An arginine on a strand of the target sat amid three of our nanobody's side chains: a tyrosine lay against it, an aspartate paired with its charge, and a serine hydrogen-bonded to it. That target was a DUF3224 domain-containing protein from Pseudomonadota. Every structure and change in binding here came from prediction, not experiment.

The target read: MQNTATGTFDVKLTPIGSDDGPIGGMSIDKTFRGDLQGTSAGQMLAFRSGVEGSAGYVAMERVTATLGGKQGSFILQHSGLMDKGTPSLTVVVVPDSASDGLTGLTGTMTIDALQDRHDYVFRYKL

Our starting nanobody read: EVQLLESGGGEVQPGGSLRLSCAASGFTVSTAYMSWYRQAPGKQREWVSTIIFFGPPVYAESVKGRFTISRDNAKNTLYLQMSSLRAEDTAVYYCAKDKPGSTFYFYRPSSIEYWGQGTLVTVKP

The two are predicted to dock like this:
């Protein structure tokens, strides 16, 4: 049975490593509110091309949270692209990454970042 | 032709607030890293804040919690909301557009391809 959790998050990105290469790194720190309540920490790598609005990123983050009355952790994997301003994004739970009360969790997340809000919809099985 | 036209500067008392605007033309603000920089008298131009593609805006440590960068894509306009202003915030503030293919990091003036004319913010002693 698939479940849906919705809410918002705040995110802080902090540069890590050298700034003299074409690929940049950032640490990720989030606070989730709503049906998923907790925090996450992770890292991203990103690249900007020579074409306006064309870029990509990948990320991994460990979420520690309460979901559906159960507490545990899991890993989200991101793959995002922007193609001349048109975004596409995939966010999935890494298989078998969940622990404690969330053991066996699978799912995908969509993120809507309009107007500086970060709304998520997390579709999951537990 | 790219243009960046700042407005909203002025004099303000310590603790006060101002909102700066930057009307952009010749490109779409959502397709570029857009930044604010500032230059105090006798000092080098310093990075203040940047809107990036895959995350929230980033801020220089000296302004975190007091300044908020935002944009309105329908008006093609960048904003800087400044609050809790201090004497050391006195500077000319510049809207800036990064060039495509620059480094990912956003606090280097050398990555900027277009600058606005600047708008003066004076925080009275």
């Amino acid at each position: 049975m698939q479940n849906t959790a919705t809410g918002t998050f705040d995110v802080k990105l902090t540069p890590i490593g050298s700034d003299d290469g074409p690929i940049g790194g950032m640490s990720i720190d989030k606070t989730f509110r709503g049906d998923l309540q907790g925090t996450s920490a992770g890292q991203m790598l990103a690249f900007r091309s020579g074409v306006e609005g064309s870029a990509g990123y990948v990320a991994m983050e460990r979420v520690t949270a309460t979901l559906g009355g159960k507490q545990g952790s899991f890993i989200l994997q991101h793959s995002g692209l922007m193609d001349k301003g048109t975004p596409s994004l995939t966010v999935v739970v890494v298989p078998d990454s969940a622990s404690d009360g969330l053991t066996g969790l699978t799912g995908t997340m969509t993120i809507d970042a309009l107007q500086d809000r970060h709304d998520y919809v997390f579709r999951y099985k537990l | 032709e790219v243009q960046l036209l700042e407005s909203g500067g002025g004099e303000v008392q310590p603790g006060g607030s101002l909102r700066l605007s930057c009307a952009a033309s010749g490109f779409t603000v959502s397709t570029a890293y857009m930044s604010w920089y500032r230059q105090a008298p006798g000092k080098q131009r310093e990075w203040v804040s940047t809107i990036i593609f895959f995350g929230p805006p980033v801020y220089a440590e000296s302004v975190k919690g007091r300044f908020t960068i935002s944009r309105d894509n329908a008006k093609n306009t960048l904003y800087l909301q400044m609050s809790s202003l201090r004497a050391e915030d006195t500077a000319v503030y510049y809207c800036a557009k990064d060039k495509p293919g620059s480094t990912f990091y956003f606090y280097r003036p050398s990555s900027i391809e277009y600058w606005g004319q600047g708008t003066l913010v004076t925080v009275k002693p």

Each mutant was built on and compared with the reference, the best design up to that point.

We flagged G55->N + P57->H, both in CDR2, as probably looser than the reference. N55 hydrogen-bonded to target Q115 and H118, and H57 to the backbone of target L13. But binder T31 lost target E52 and G53, which may have outweighed those gains.

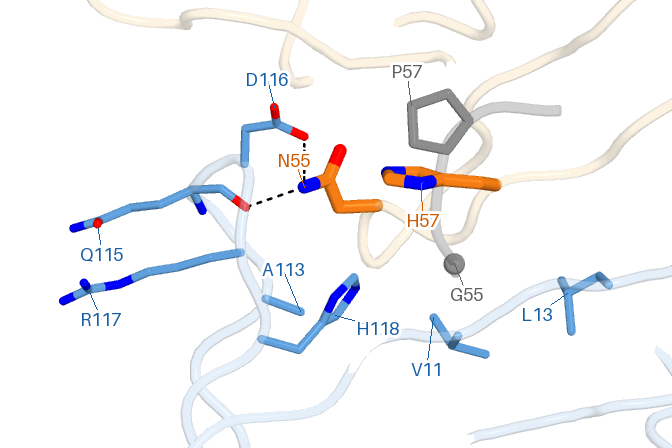
G55->N + P57->H near target L13, Q115 and H118, with old side chains gray, new ones orange and target residues blue. Only one of the repeated predictions is pictured each time, with dashes for its possible hydrogen bonds; some don't hold up in repeat predictions, and the text doesn't count them.

In the mutant with P57->H alone, the predicted hold was much weaker. The proline had made no steady contact, and the mutant could not be placed reliably, so contacts offered no explanation.

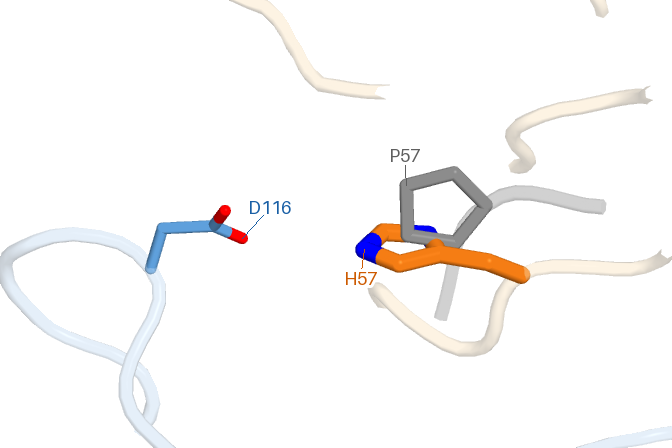
P57->H with target D116.

With Y33->Q + I52->V, the complex was expected to be less stable. CDR1's Y33 had rested on target R48, while CDR2's I52 had grazed target L13. No dependable pose emerged, and neither substitution could be blamed alone.

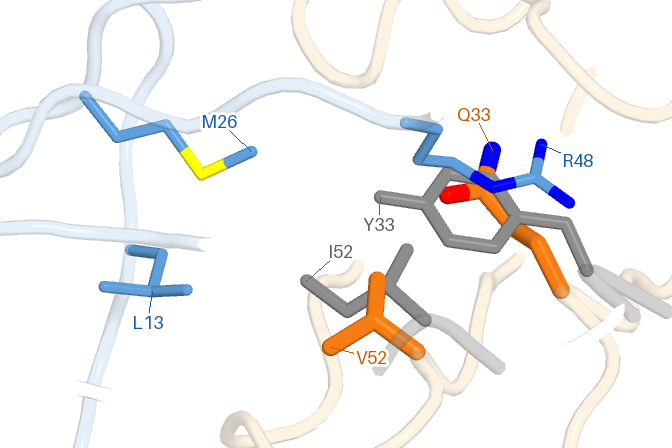
Y33->Q + I52->V with target L13, M26 and R48.

T31->R was flagged as probably far looser. This CDR1 threonine had nestled against the target's E52 and G53 loop, with a backbone hydrogen bond to the glycine. The arginine mutant's placement was uncertain, leaving the cause open.

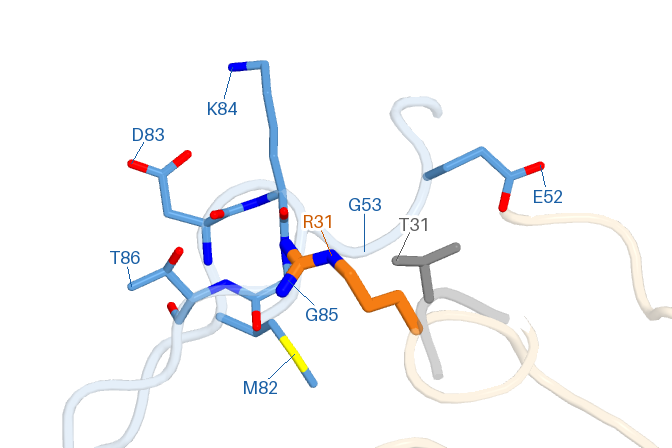
T31->R laid onto the earlier pose, near target E52, G53 and K84.

With G55->N by itself, the modelled hold was much weaker. The glycine had only brushed target L13, and the mutant found no convincing pose. Glycine permits unusual backbone angles, which this version of CDR2 may have needed.

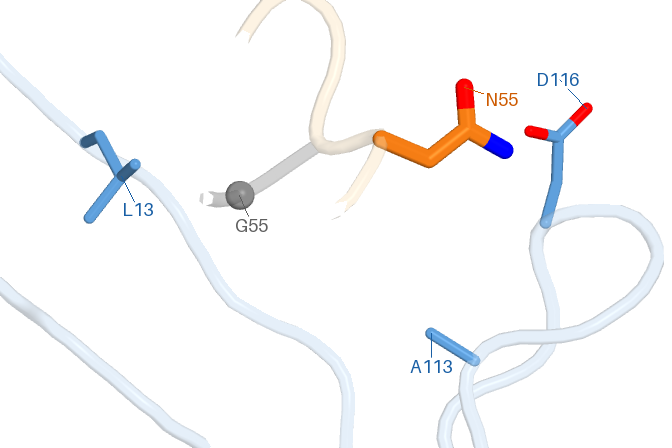
G55->N laid onto the earlier pose, near target L13, A113 and D116.

Once the binder acquired T31->L + Y105->K, the complex was predicted to be more stable, and this became the reference. L31 kept threonine's contacts. In CDR3, Y105 had spread across target P15, D19 and G24, whereas K105 settled on D19, an acidic neighbour suited to lysine. Binder T103 also gained target P22 and A46. The credit belonged to the pair.

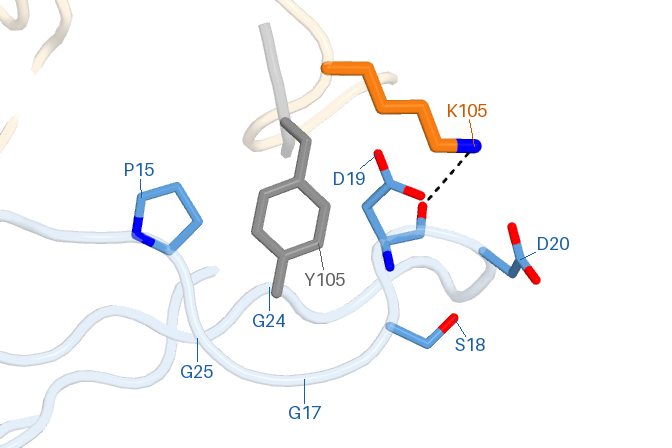
Y105->K with target P15, D19, D20 and G24.

We flagged P56->L as probably far tighter, and carried it forward. Like proline, this CDR2 leucine lay against target V11 and L13, but the pose shifted. Binder W47 reached target P15, binder I52 reached target M26, and binder F53 traded target R48, G53 and M82 for M44. A larger side chain on a freer backbone plausibly seated the loop better on this hydrophobic surface.

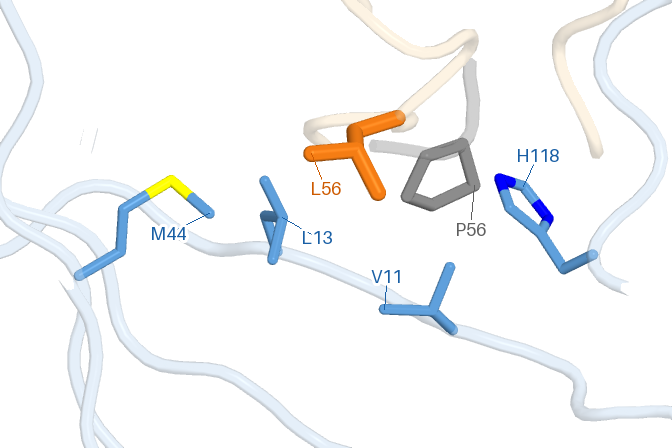
P56->L with target V11, L13, M44 and H118.

In the F104->L + K105->N mutant, the computed hold was weaker. F104 had touched target G24, and leucine added G25 and M26, while binder position 105 went from skimming target D20 to skimming D19. Losing an aromatic ring, or a positive charge near those aspartates, may have mattered, but the contacts did not settle it.

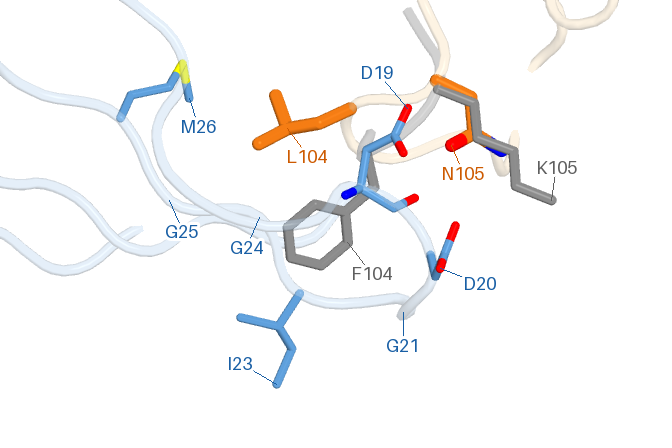
F104->L + K105->N with target D19, D20, G24 and M26.

Given A32->W + Y59->Q, the complex was expected to be far less stable. W32 turned alanine's marginal contact with target E52 into a hydrogen bond. Q59 kept the backbone bond to target L13 but lost tyrosine's packing against target K12. CDR2 also let go of target V11, T14 and M44, perhaps the greater cost.

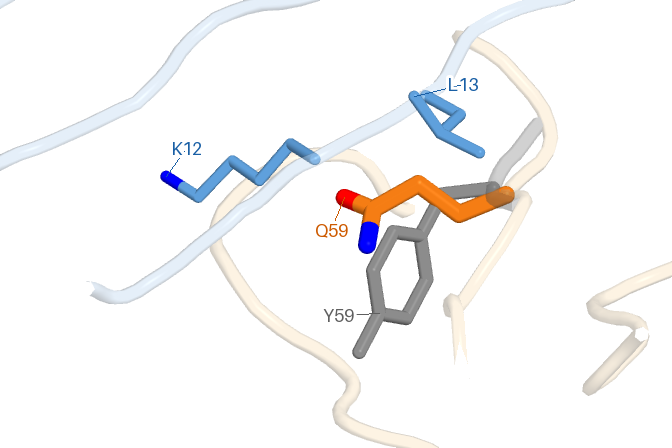
Y59->Q with target K12 and L13.

L31->R came out as probably indistinguishable from the reference, so leucine stayed. Arginine gave up target G53 and scarcely reached E52, while binder K105 gained a salt bridge to target D19. Arginine's earlier penalty here apparently depended on the surrounding design.

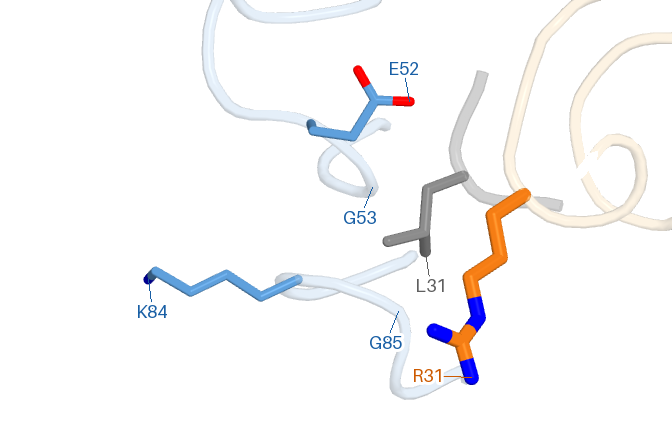
L31->R with target E52, G53 and K84.

In the V58->F + K99->Y mutant, the predicted grip was much weaker. V58 had fitted against target L13, T14, P15 and M26, and phenylalanine lost T14. Y99 kept lysine's backbone bond to target R48. Binder W47, I52 and L56 shed hydrophobic contacts, suggesting crowding by F58, though it was never tested alone.

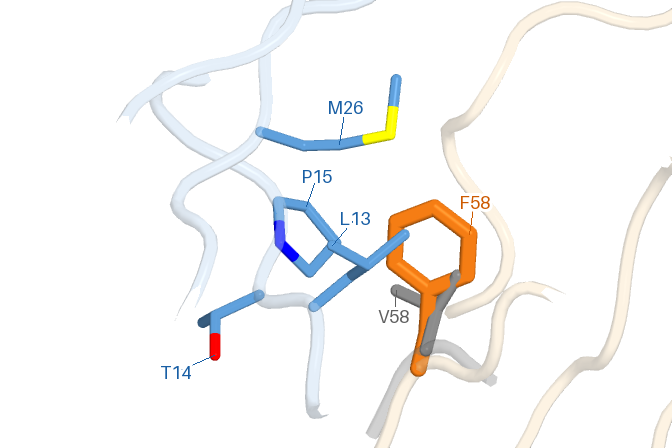
V58->F with target L13, T14, P15 and M26.

On acquiring G55->N + R108->N, the binder formed a more stable modelled complex and became the reference. Where glycine had hovered by target D116 and H118, N55 hydrogen-bonded to the backbone of target A113 and Q115. N108 surrendered arginine's salt bridge to target D20, which binder K105 now leaned against. N55 had hurt earlier, so its fit may have depended on the shifted pose or on its partner substitution.

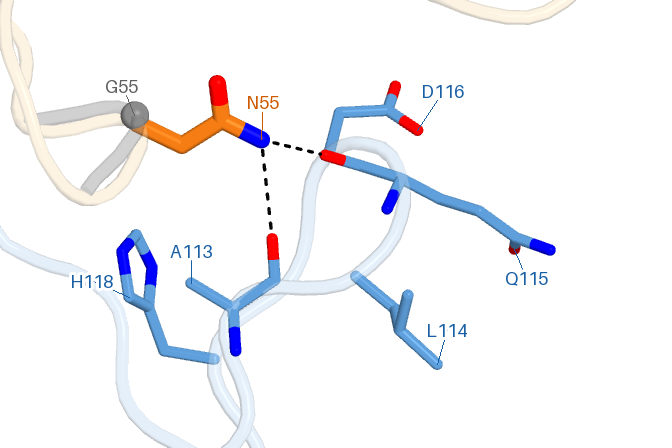
G55->N with target A113, Q115, D116 and H118.

We flagged F53->Y + V58->Q as probably far looser. F53 had sat among target M44, A46, A55 and Y57; tyrosine kept only A55, moving toward M82 and bonding to the G53 backbone. Q58 lost valine's contacts with target T14 and P15. Added polarity presumably suited this greasy face poorly.

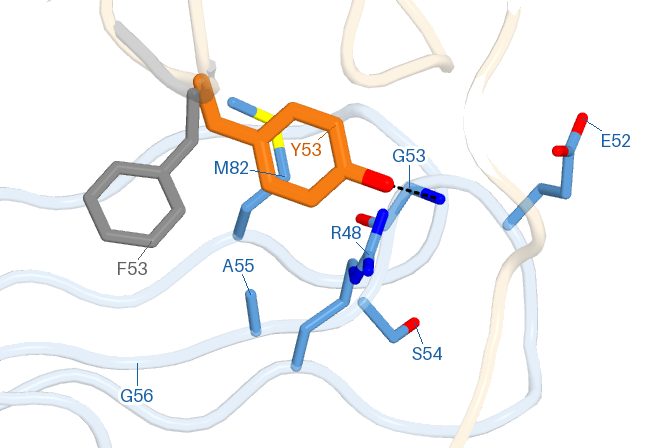
F53->Y with target G53, A55 and M82.

In the Y33->F + K105->G mutant, the predicted hold was about the same, and the reference stood. F33 lay on target R48 just as tyrosine had. G105 abandoned lysine's contacts with target D19 through G21, but binder T103 moved onto that loop, possibly compensating.

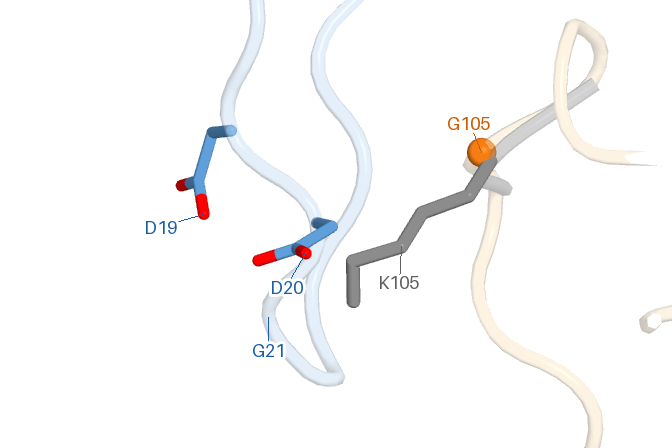
K105->G with target D19, D20 and G21.

With Y33->W, the complex was expected to be about as stable as before, and tyrosine stayed. The larger ring still covered target R48, as aromatic faces often do with arginine, although binder F53 and S102 lost contacts.

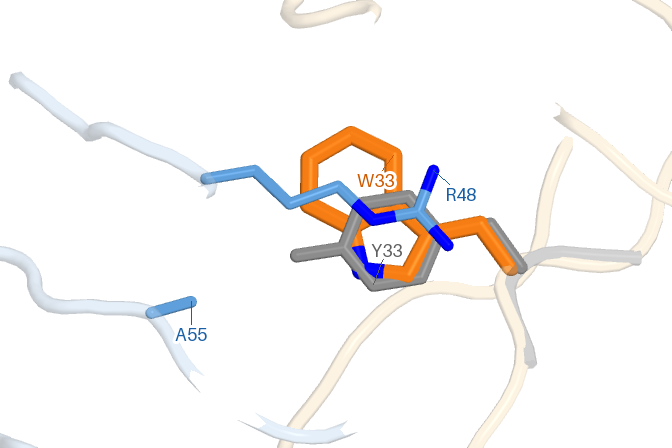
Y33->W with target R48 and A55.

D98->W + F104->M registered as probably no different from the reference, and was set aside. W98 forfeited aspartate's salt bridge to target R48. F104 had by now spanned target G24, M26 and A46 through R48, and methionine kept only A46. Binder L56 gained target M44, but the contacts hardly explained such tolerance.

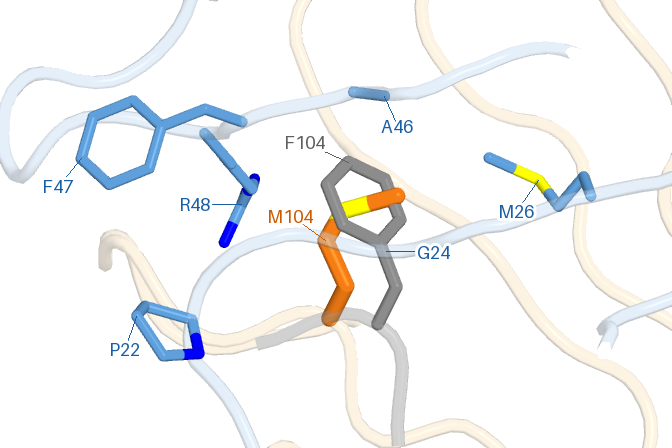
F104->M with target G24, M26, A46 and R48.

In the D98->S mutant, the computed hold was essentially unchanged, so aspartate remained. Serine replaced the salt bridge to target R48 with a hydrogen bond, again suggesting that this charge pair was dispensable.

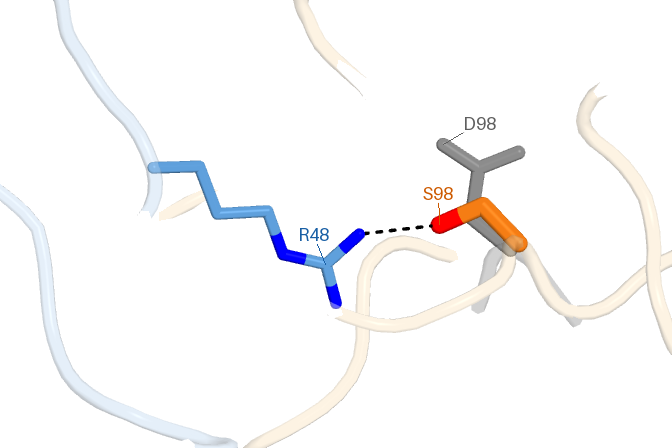
D98->S with target R48.

The best design therefore carried T31->L + G55->N + P56->L + Y105->K + R108->N. It was predicted to bind far better than the start, with a confidently modelled interface.

Its sequence read: EVQLLESGGGEVQPGGSLRLSCAASGFTVSLAYMSWYRQAPGKQREWVSTIIFFNLPVYAESVKGRFTISRDNAKNTLYLQMSSLRAEDTAVYYCAKDKPGSTFKFYNPSSIEYWGQGTLVTVKP

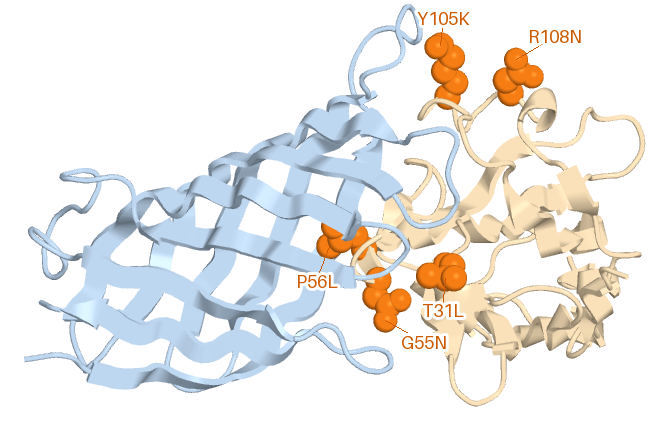
The whole final complex, target pale blue and binder pale orange, with side chains that differ from the start as orange spheres.

So what did this target want? The predictions favored a hydrophobic CDR2 against its strands: L56, the clearest single gain, on target V11 and L13; F53 by target M44 and A46; F54 by target L81 and M82; and a compact V58 and aromatic Y59 along target K12 to P15. Binder N55 could bond to the target's backbone, but was part of a gain only alongside L56 and N108.

Around target R48, the predictions accepted every aromatic tried at binder position 33 and did not require an acid at 98. Binder K105 suited the target's acidic loop without proving essential. What they disfavored were mutants that put bulk or polarity at binder position 58, added a hydroxyl at 53, or replaced P57 or Y59, although of these only the proline substitution was tested alone.